# Reading a Helical Surface: Nanobody Substitutions Against a DUF2508 Family Protein

A helical surface that is greasy in the middle and charged around its edge poses a double problem. A binder must bury enough nonpolar side chain to cover the centre, yet still offer partners to the lysines, arginines and acids nearby. The target here is a DUF2508 family protein from *Ligilactobacillus saerimneri*, and the binder is a nanobody, a single antibody domain that reads its target mainly through three loops, CDR1 to CDR3. Every structure and every outcome described below was computed, not measured at the bench.

Target sequence: MTKAGEGTKKEPTAIGSNIKHLQEKYSTKIEDWELIAKAHKLAIDTFDEPRDEFEMKNNAVIVSRYKLALDKIVYYKRLLAEVTDE

Starting nanobody sequence: EVQLQASGGGFVQPGGSLRLSCAASGSISSIGQVGWFRQAPGKEREFVSAISGSGYPFSYYADSVKGRFTISRDNSKNTVYLQMNSLRAEDTATYYCAPLYPYYDDDYEVYWGQGTQVTVSS

Computed backbone of the complex, before any changes:
């Protein structure tokens, strides 16, 4: 005989609390990386033709850091979506 | 991991000047770029200025502060400075400094710290 009882609703669970913590962590990562990306984009938007090899290398480093920041934003947005959606 | 601490804020009248300091807990030359940021109450944190690491000097500024603020670096004192001149009411904010890309660590988390308050008012 199956006992028909009212199931106890347990919310939030330890798993639900960990999901909320991850959501907050990933959102903070996105915000910080977006700010870093904006800073590097501003520098890139002011580049002129490089005058020497040192300026060319410095500009390339800034472009590389910008690209990495964009990759980090995409990465953490994907992680946030995964822990938010089932 | 290197943490940066901002200091030197205060109260000034419009048109006044302040110099902020950003001191590193480790070698600041190993961090690369250091940026200044600010956040006014109820607003998002925004970029102010940045300076490259050692080697070829390179600095840049948000349009709102260009011509008024000057960023500089003194590796012998392990410190980055922000000289703020011709201050305006809209410069009122908490100012933070942080590495823009420290050691390219995948686990990098920005340490904002407490910041330093700048208040520009009559």
């Amino acid at each position: 005989m199956t006992k028909a009882g009212e199931g106890t609703k347990k919310e939030p669970t330890a798993i639900g609390s960990n999901i909320k913590h991850l959501q907050e962590k990933y959102s903070t990562k996105i915000e910080d990386w977006e700010l870093i990306a904006k800073a590097h984009k501003l520098a890139i938007d002011t580049f002129d033709e490089p005058r020497d090899e040192f300026e060319m290398k410095n500009n390339a480093v800034i472009v590389s850091r910008y690209k990495l920041a964009l990759d980090k934003i995409v990465y953490y947005k994907r992680l946030l979506a995964e822990v938010t959606d089932e | 991991e290197v943490q940066l601490q901002a200091s030197g804020g205060g109260f000034v009248q419009p048109g006044g000047s302040l110099r902020l300091s950003c001191a590193a807990s480790g070698s600041i030359s190993s961090i690369g770029q250091v940026g200044w940021f600010r956040q006014a109450p109820g607003k998002e944190r925004e970029f102010v200025s940045a300076i490259s690491g050692s080697g070829y000097p390179f600095s840049y500024y948000a349009d709102s502060v260009k011509g008024r603020f000057t960023i500089s670096r003194d590796n012998s004192k392990n410190t980055v400075y922000l000289q703020m001149n011709s201050l305006r009411a809209e410069d009122t904010a908490t100012y933070y400094c942080a590495p823009l890309y420290p050691y390219y660590d995948d686990d990098y988390e920005v340490y904002w710290g407490q910041g330093t308050q700048v208040t520009v008012s009559s």

Residues are numbered sequentially along each chain, not by an antibody scheme. In the starting model, the binder's F58 (CDR2) and L100 (CDR3) covered nonpolar parts of the target, including A39, A43 and I62. Q33 (CDR1) hydrogen-bonded to target H40 and R65, while E109 (CDR3) formed a salt bridge with target K29. Each variant below was compared with the reference, meaning the best design so far.

## 1. F58->W and Y101->W

The first variant enlarged two aromatic residues of the binder. F58 in CDR2 packed against target A43, F47 and I62, and Y101 in CDR3 lay against R65. With both substitutions in place, the target was predicted to be engaged worse than by the reference, which stayed unchanged. W101 gained a broad set of neighbours (W33, I36, H40, R65 and L68), but W58 kept only a slight contact with N58. The larger ring probably fitted poorly where F58 had been, though the pair was not separated.

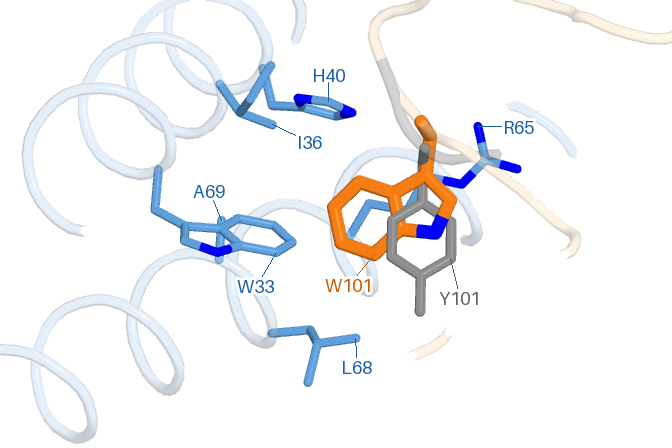
Close-up of Y101->W, with the old side chain in gray, the new one in orange and target residues W33, I36, H40, R65 and L68 in blue. Here and below, any dashes link polar atoms that lie close in one sampled model; the text counts only contacts that most of the models share.

## 2. F58->L and L100->E

Here F58, with its contacts to A43, F47 and I62, became leucine, and L100, which rested on target A39, became glutamate. The variant, modelled in complex with the target, was seemingly a much weaker binder, and the reference stood. Neither new side chain could be placed reliably, so no contacts can be read. A likely reason is that glutamate put a negative charge where a nonpolar side chain had been buried, but the loss of the aromatic ring may also have contributed.

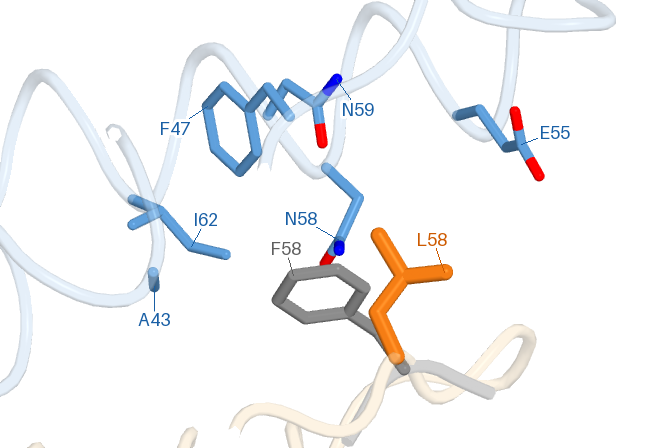
Close-up of F58->L beside target residues A43, F47, E55, N58 and I62.

## 3. F58->Q and Y104->D

This variant replaced the same F58 with a polar glutamine and changed Y104, a CDR3 residue with no steady contact, to aspartate. Predicted affinity for the target, with the reference as the yardstick, was about maintained, so neither substitution was adopted. Q58 hydrogen-bonded to target E55 and N58 and lay against E55, while D104 still touched nothing steadily. Polar contacts may have made up for the lost packing, including that of binder Y60 on A39.

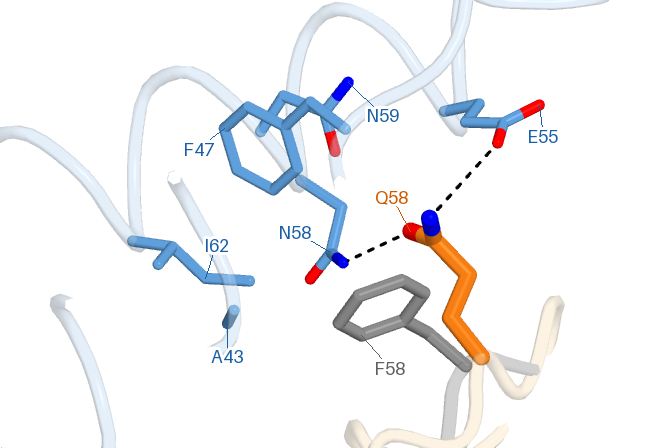
Close-up of F58->Q beside target residues A43, F47, E55, N58 and I62.

## 4. Y56->D and F58->Q

F58->Q was tried again, now with Y56->D in CDR2. Y56 had packed against target F54 and E55. If the reference is edited this way, it is predicted to bind less strongly, and it was therefore kept as it was. D56 formed a salt bridge with target R51, and Q58 hydrogen-bonded to E55 alone. Since F58->Q had come through about even in the previous variant, Y56->D is the likelier culprit: one new charge pair may not have repaid the loss of an aromatic ring.

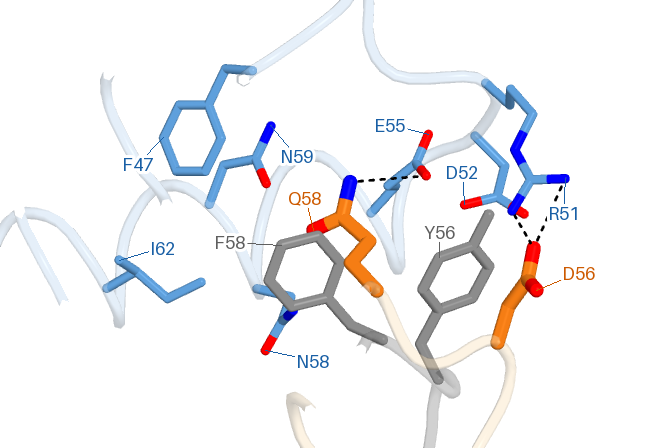
Close-up of Y56->D and F58->Q beside target residues F47, R51, D52, E55, N58 and I62.

## 5. L100->P and V110->A

Two nonpolar CDR3 residues were changed: L100, on target A39, and V110, on target D32. Our model suggested that the pair hindered recognition of the target, and the reference was retained. P100 made only glancing contact with I36 and H40, and A110 had no steady partner. Y56 gained a hydrogen bond to R51 and Y108 packed on D32, but Q33 lost its bond to H40. Both replacements are smaller than the originals, which probably left less surface buried.

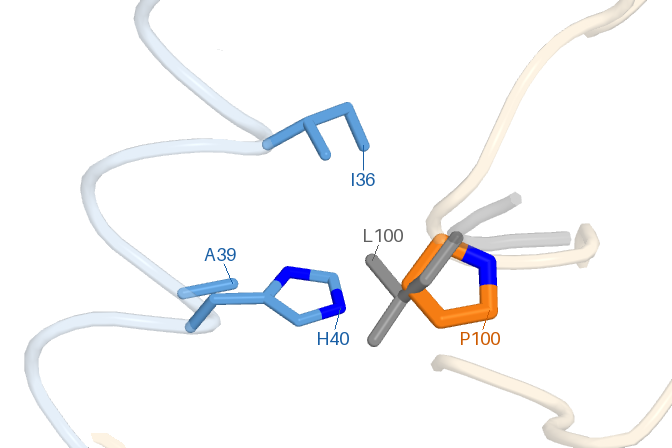
Close-up of L100->P beside target residues I36, A39 and H40.

## 6. G53->T and E109->D

G53 in CDR2 had no steady contact, whereas E109 in CDR3 packed on target K29 and formed a salt bridge with it. The pair was worth a look, because it was predicted to improve binding to the target; T53 and D109 were both carried forward into a new reference. D109 kept the salt bridge, and T53 still touched nothing. Elsewhere, the Y60 side chain bonded to the backbone of A39 and the D107 backbone bonded to K29, while Q33 lost H40 and Y108 lost its packing on W33. The contacts do not show which substitution helped.

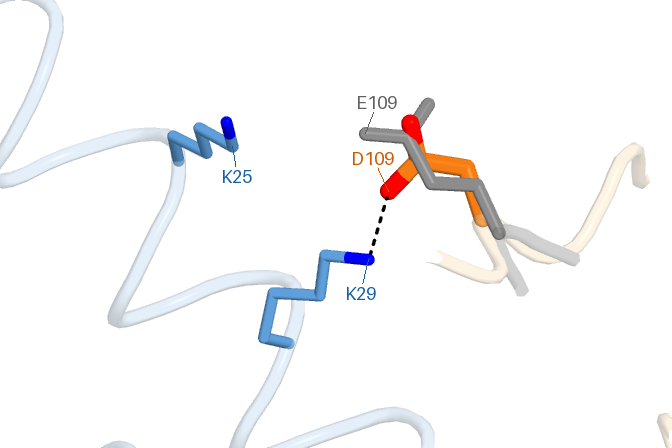
Close-up of E109->D beside target residues K25 and K29.

## 7. Y101->K and D109->T

Y101 now packed on target R65 and L68, and D109 held its salt bridge with K29. The variant made them lysine and threonine. With both in place, the target was predicted to be engaged about as well as by the reference, which did not change. K101 still lay along R65 despite their like charges, and T109 replaced the salt bridge with a hydrogen bond to K29. New contacts from L100 to I36 and H40, and from Y108 to W33, may have offset those less favorable exchanges.

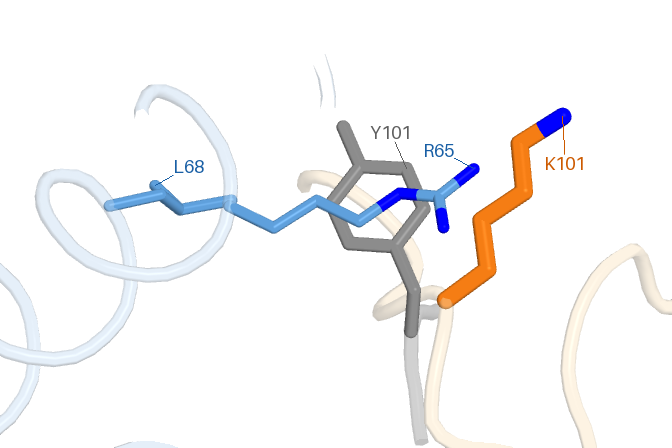
Close-up of Y101->K beside target residues R65 and L68.

## 8. D107->V and D109->N

Both aspartates sat in CDR3 near target K29, D107 bonding through its backbone and D109 through a salt bridge. Modelled with the target, the variant was seemingly a weaker binder, and the reference stayed. V107 lost its steady contact, N109 kept only a hydrogen bond to K29, and the D106 backbone let go of Y76. Removing two negative charges beside a lysine probably weakened the attraction, though D109->T had been tolerated in other company.

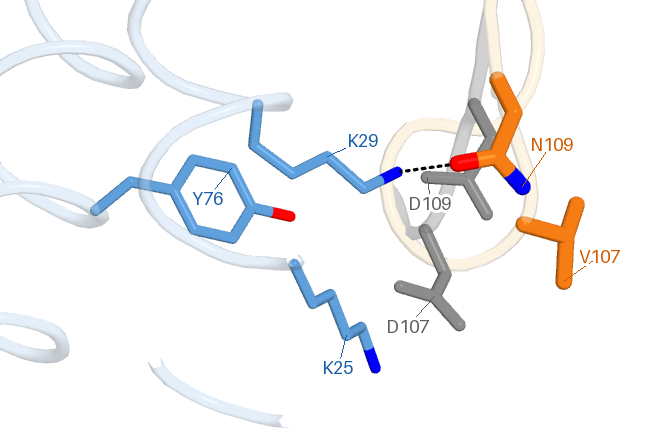
Close-up of D107->V and D109->N beside target residues K25, K29 and Y76.

## 9. Q33->M and L100->A

Q33 hydrogen-bonded to target R65, and L100 packed on A39. They became methionine and alanine. Affinity of the binder for the target, against the reference, was predicted to decrease sharply, and neither substitution was kept. M33 only brushed H40, and A100 had slight contact with I36 and H40. Y56 also exchanged E55 and N58 for a bond to target D52. Alanine's small side chain probably left the nonpolar patch under-filled, with the lost R65 bond a possible second cost.

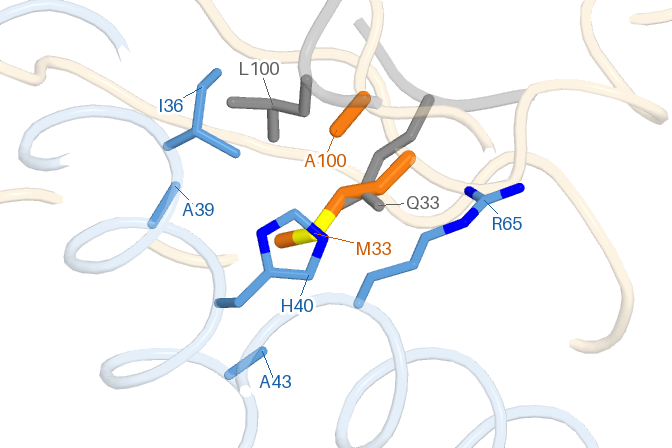
Close-up of Q33->M and L100->A beside target residues I36, A39, H40, A43 and R65.

## 10. L100->E and Y101->D

The next variant put acids at two neighbouring CDR3 positions, replacing L100 on target A39 and Y101 on R65 and L68. If the reference carries both, it is predicted to bind far less strongly; it was left as it was. The model gave neither acid a trustworthy position. Although R65 might have welcomed a negative charge, a charged side chain in place of L100 was probably costly, as it may have been when paired with F58->L.

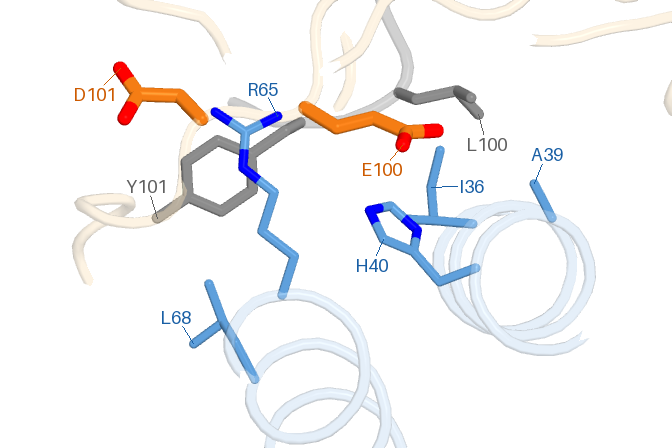
Close-up of L100->E and Y101->D beside target residues I36, A39, H40, R65 and L68.

## 11. Y56->N and V110->L

Y56 packed on target F54, E55 and N58 and hydrogen-bonded to E55, while V110 packed on D32. Our model suggested that changing them to asparagine and leucine barely affected recognition of the target, so the reference held. N56 lost all steady contact, but L110 reached I36 as well as D32. F58 also gained T46, and Y101 gained H40. The larger nonpolar side chain at 110 may have offset the loss at 56.

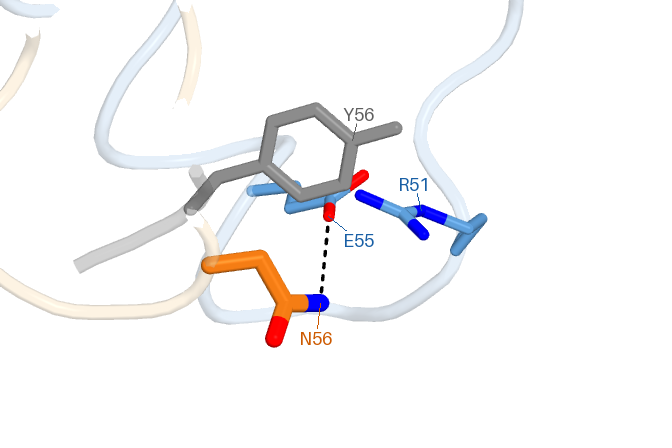
Close-up of Y56->N beside target residues R51 and E55, with the old binder laid onto the new pose.

## 12. I31->L and S52->A

Neither I31 in CDR1 nor S52 in CDR2 had a steady target contact. The pair merited attention, because it was predicted to improve binding to the target, and L31 and A52 joined the reference. Both new residues remained clear of the target. The changes appeared elsewhere: Y101 now packed on W33 and I36, and the Y103 backbone bonded to R65, while Y60 lost its bond to A39. The contacts do not explain how two distant substitutions would produce this.

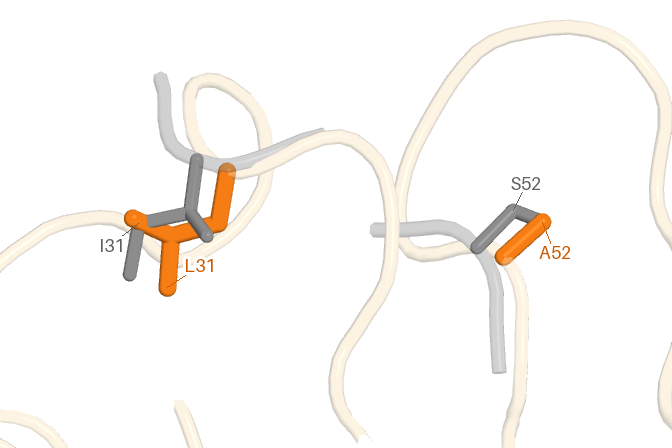
Close-up of I31->L and S52->A, with no target residue near enough to be drawn.

## 13. Q33->R and Y101->G

Q33 now had only light contact with target H40 and I62, but Y101 packed on W33, I36, R65 and L68. With arginine and glycine in their places, the target was predicted to be engaged worse than by the reference, which was kept. R33 bonded to and packed on H40, while G101, lacking a side chain, had no steady contact. The Y103 backbone lost R65, and D107 lost a salt bridge with K72. Arginine's positive charge near R65 may have been unhelpful.

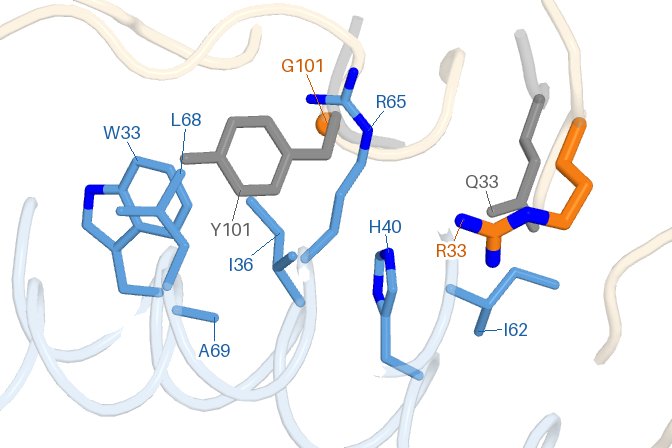
Close-up of Q33->R and Y101->G beside target residues W33, I36, H40, I62, R65 and L68.

## 14. L100->S and Y108->W

L100 packed on target A39 and H40, and Y108 on W33 and I36. The variant with serine and tryptophan, modelled in complex with the target, was seemingly a far weaker binder, so the reference remained. W108 kept both neighbours and added a backbone hydrogen bond to K29, but S100 only grazed I36 and H40. Serine is small and polar, probably a poor substitute for leucine on this nonpolar patch.

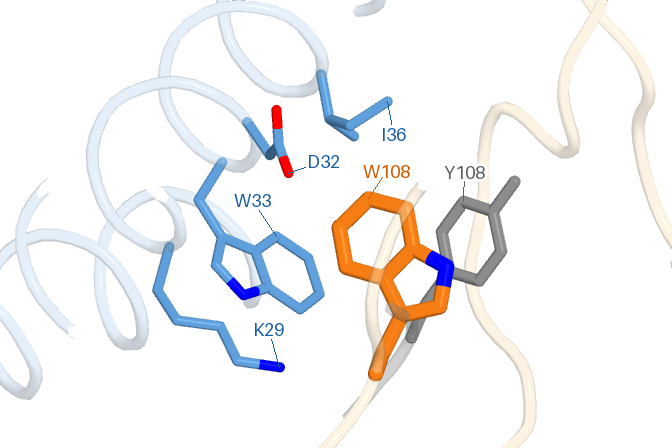
Close-up of Y108->W beside target residues K29, D32, W33 and I36.

## 15. G32->D and Y101->G

Y101->G returned, this time with G32->D in CDR1. G32 had no steady contact, and Y101 still packed on target W33, I36, R65 and L68. Affinity for the target, measured against the reference, was predicted to increase, and D32 and G101 were carried forward. D32 formed a salt bridge with R65, while G101 touched nothing steadily. L100 also gained I36, and Y103 gained W33. The new pairing of opposite charges probably helped, although Y101->G was not tested alone.

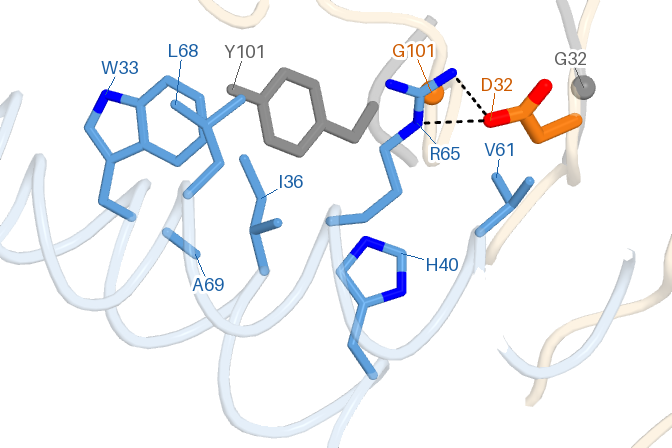
Close-up of G32->D and Y101->G beside target residues W33, I36, H40, V61, R65 and L68.

## 16. D32->E and D106->E

Both substitutions lengthened an acid without changing its charge. The binder's D32 held its salt bridge with target R65, and the D106 backbone bonded to K72. If the reference is edited this way, it is predicted to bind about as strongly, and the aspartates were retained. E32 kept the salt bridge and E106 the backbone bond. Conserved charge is the likely reason so little changed.

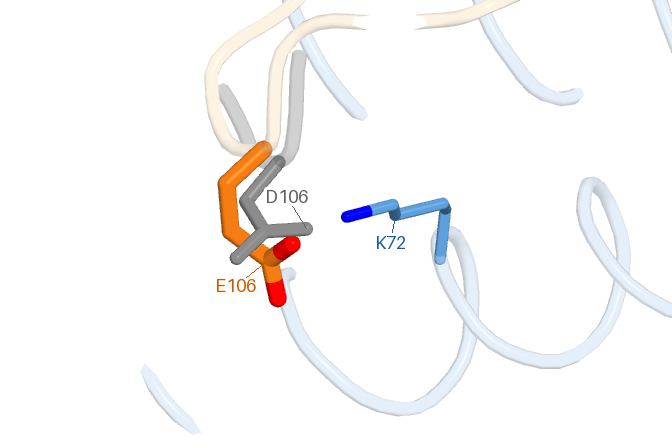
Close-up of D106->E beside target residue K72.

## 17. Q33->N and Y108->F

Q33 touched target H40 and I62 lightly, and Y108 packed on W33 while its backbone bonded to K29. Our model suggested that asparagine and phenylalanine together strongly hindered recognition of the target, and the reference stood. Yet F108 kept both of the old contacts, and N33 lost only its light touch on H40. Y56 lost its bonds to E55 and N58. These changes do not fully explain so large a predicted drop.

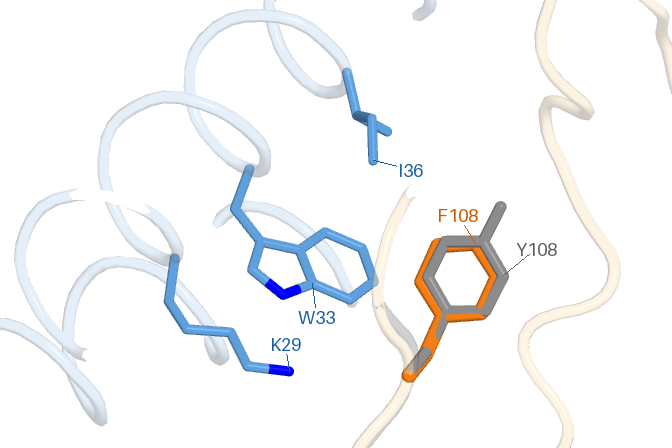
Close-up of Y108->F beside target residues K29, W33 and I36.

## 18. F58->L and L100->A

F58 now packed on target I62, and L100 on I36, A39 and H40. Shrinking both was informative, because it was predicted to impair binding to the target severely; neither substitution was adopted. The model could not place either new side chain with confidence. Less nonpolar bulk at two contact points is the probable cause, without showing how the cost was divided.

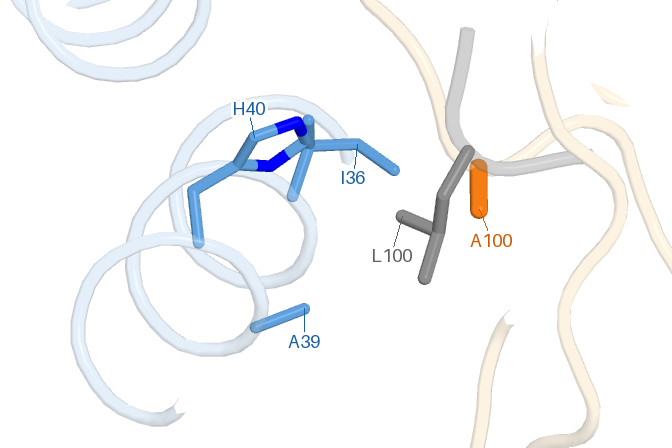
Close-up of L100->A beside target residues I36, A39 and H40.

## 19. Y56->F and Y103->R

Y56 packed on target F54, E55 and N58, with hydrogen bonds to E55 and, through its backbone, N58. Y103 in CDR3 packed on W33, I36, R65 and L68 and bonded to H40. With phenylalanine and arginine in place, the target was predicted to be engaged far worse than by the reference, which was left unchanged. F56 kept F54 and N58 but lost both bonds, and R103 had no steady contact. Arginine probably suited a nonpolar site beside positively charged R65 poorly.

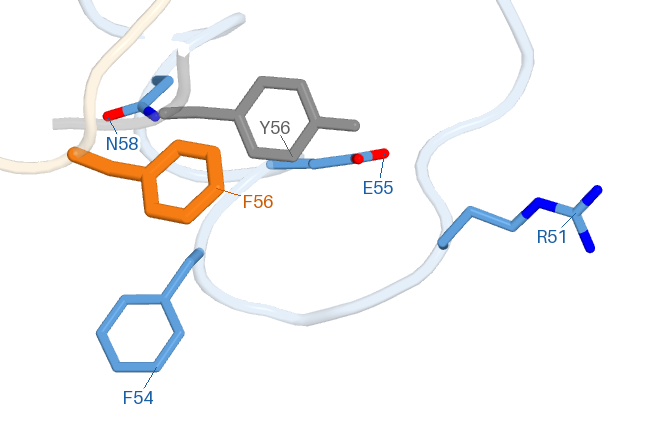
Close-up of Y56->F beside target residues R51, F54, E55 and N58.

## The best design

The best design overall was the reference established by G32->D and Y101->G. Relative to the start it carries I31->L, G32->D, S52->A, G53->T, Y101->G and E109->D, and it is predicted to bind far better than the starting nanobody. Whether it binds in reality is unknown.

Final nanobody sequence: EVQLQASGGGFVQPGGSLRLSCAASGSISSLDQVGWFRQAPGKEREFVSAIATSGYPFSYYADSVKGRFTISRDNSKNTVYLQMNSLRAEDTATYYCAPLGPYYDDDYDVYWGQGTQVTVSS

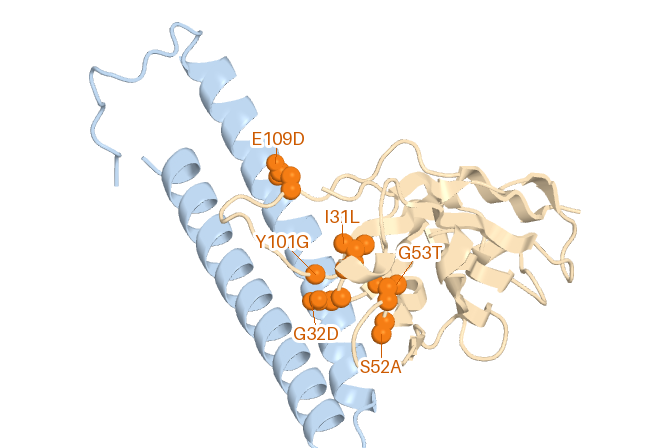
The whole final complex, with the target in pale blue, the binder in pale orange and the side chains that differ from the start as orange spheres.

## What this target wants from a binder

The predictions most consistently favor a sizeable nonpolar side chain at binder position 100, facing target I36, A39 and H40. Glutamate, proline, alanine and serine all appeared there in variants that fared worse or far worse, though always with a partner substitution. Position 58 seems to favor phenylalanine over tryptophan or leucine, but glutamine came out about even in one pairing. At Y56, aspartate looks unfavorable; asparagine was tolerated alongside V110->L, and the verdict on phenylalanine is clouded by Y103->R.

Around the edge, charge matters. An acid at position 32 suits target R65, and aspartate and glutamate there seem interchangeable. An acid at 109 suits K29, although threonine was tolerated in one pairing. Y103 and Y108 bring aromatic surface to W33, and the variants that altered them fared far worse, but none isolated either residue. Changes at Q33 also appeared only in weaker variants, again never alone. Position 101 can be glycine when D32 is present, so a contact lost there need not be fatal.

The predictions therefore favor keeping the nonpolar centre filled, placing acids opposite the target's lysine and arginine, and avoiding charged or undersized side chains at position 100. Gains from residues that never touch the target, such as L31, A52 and T53, are best treated as observations without a contact-based explanation.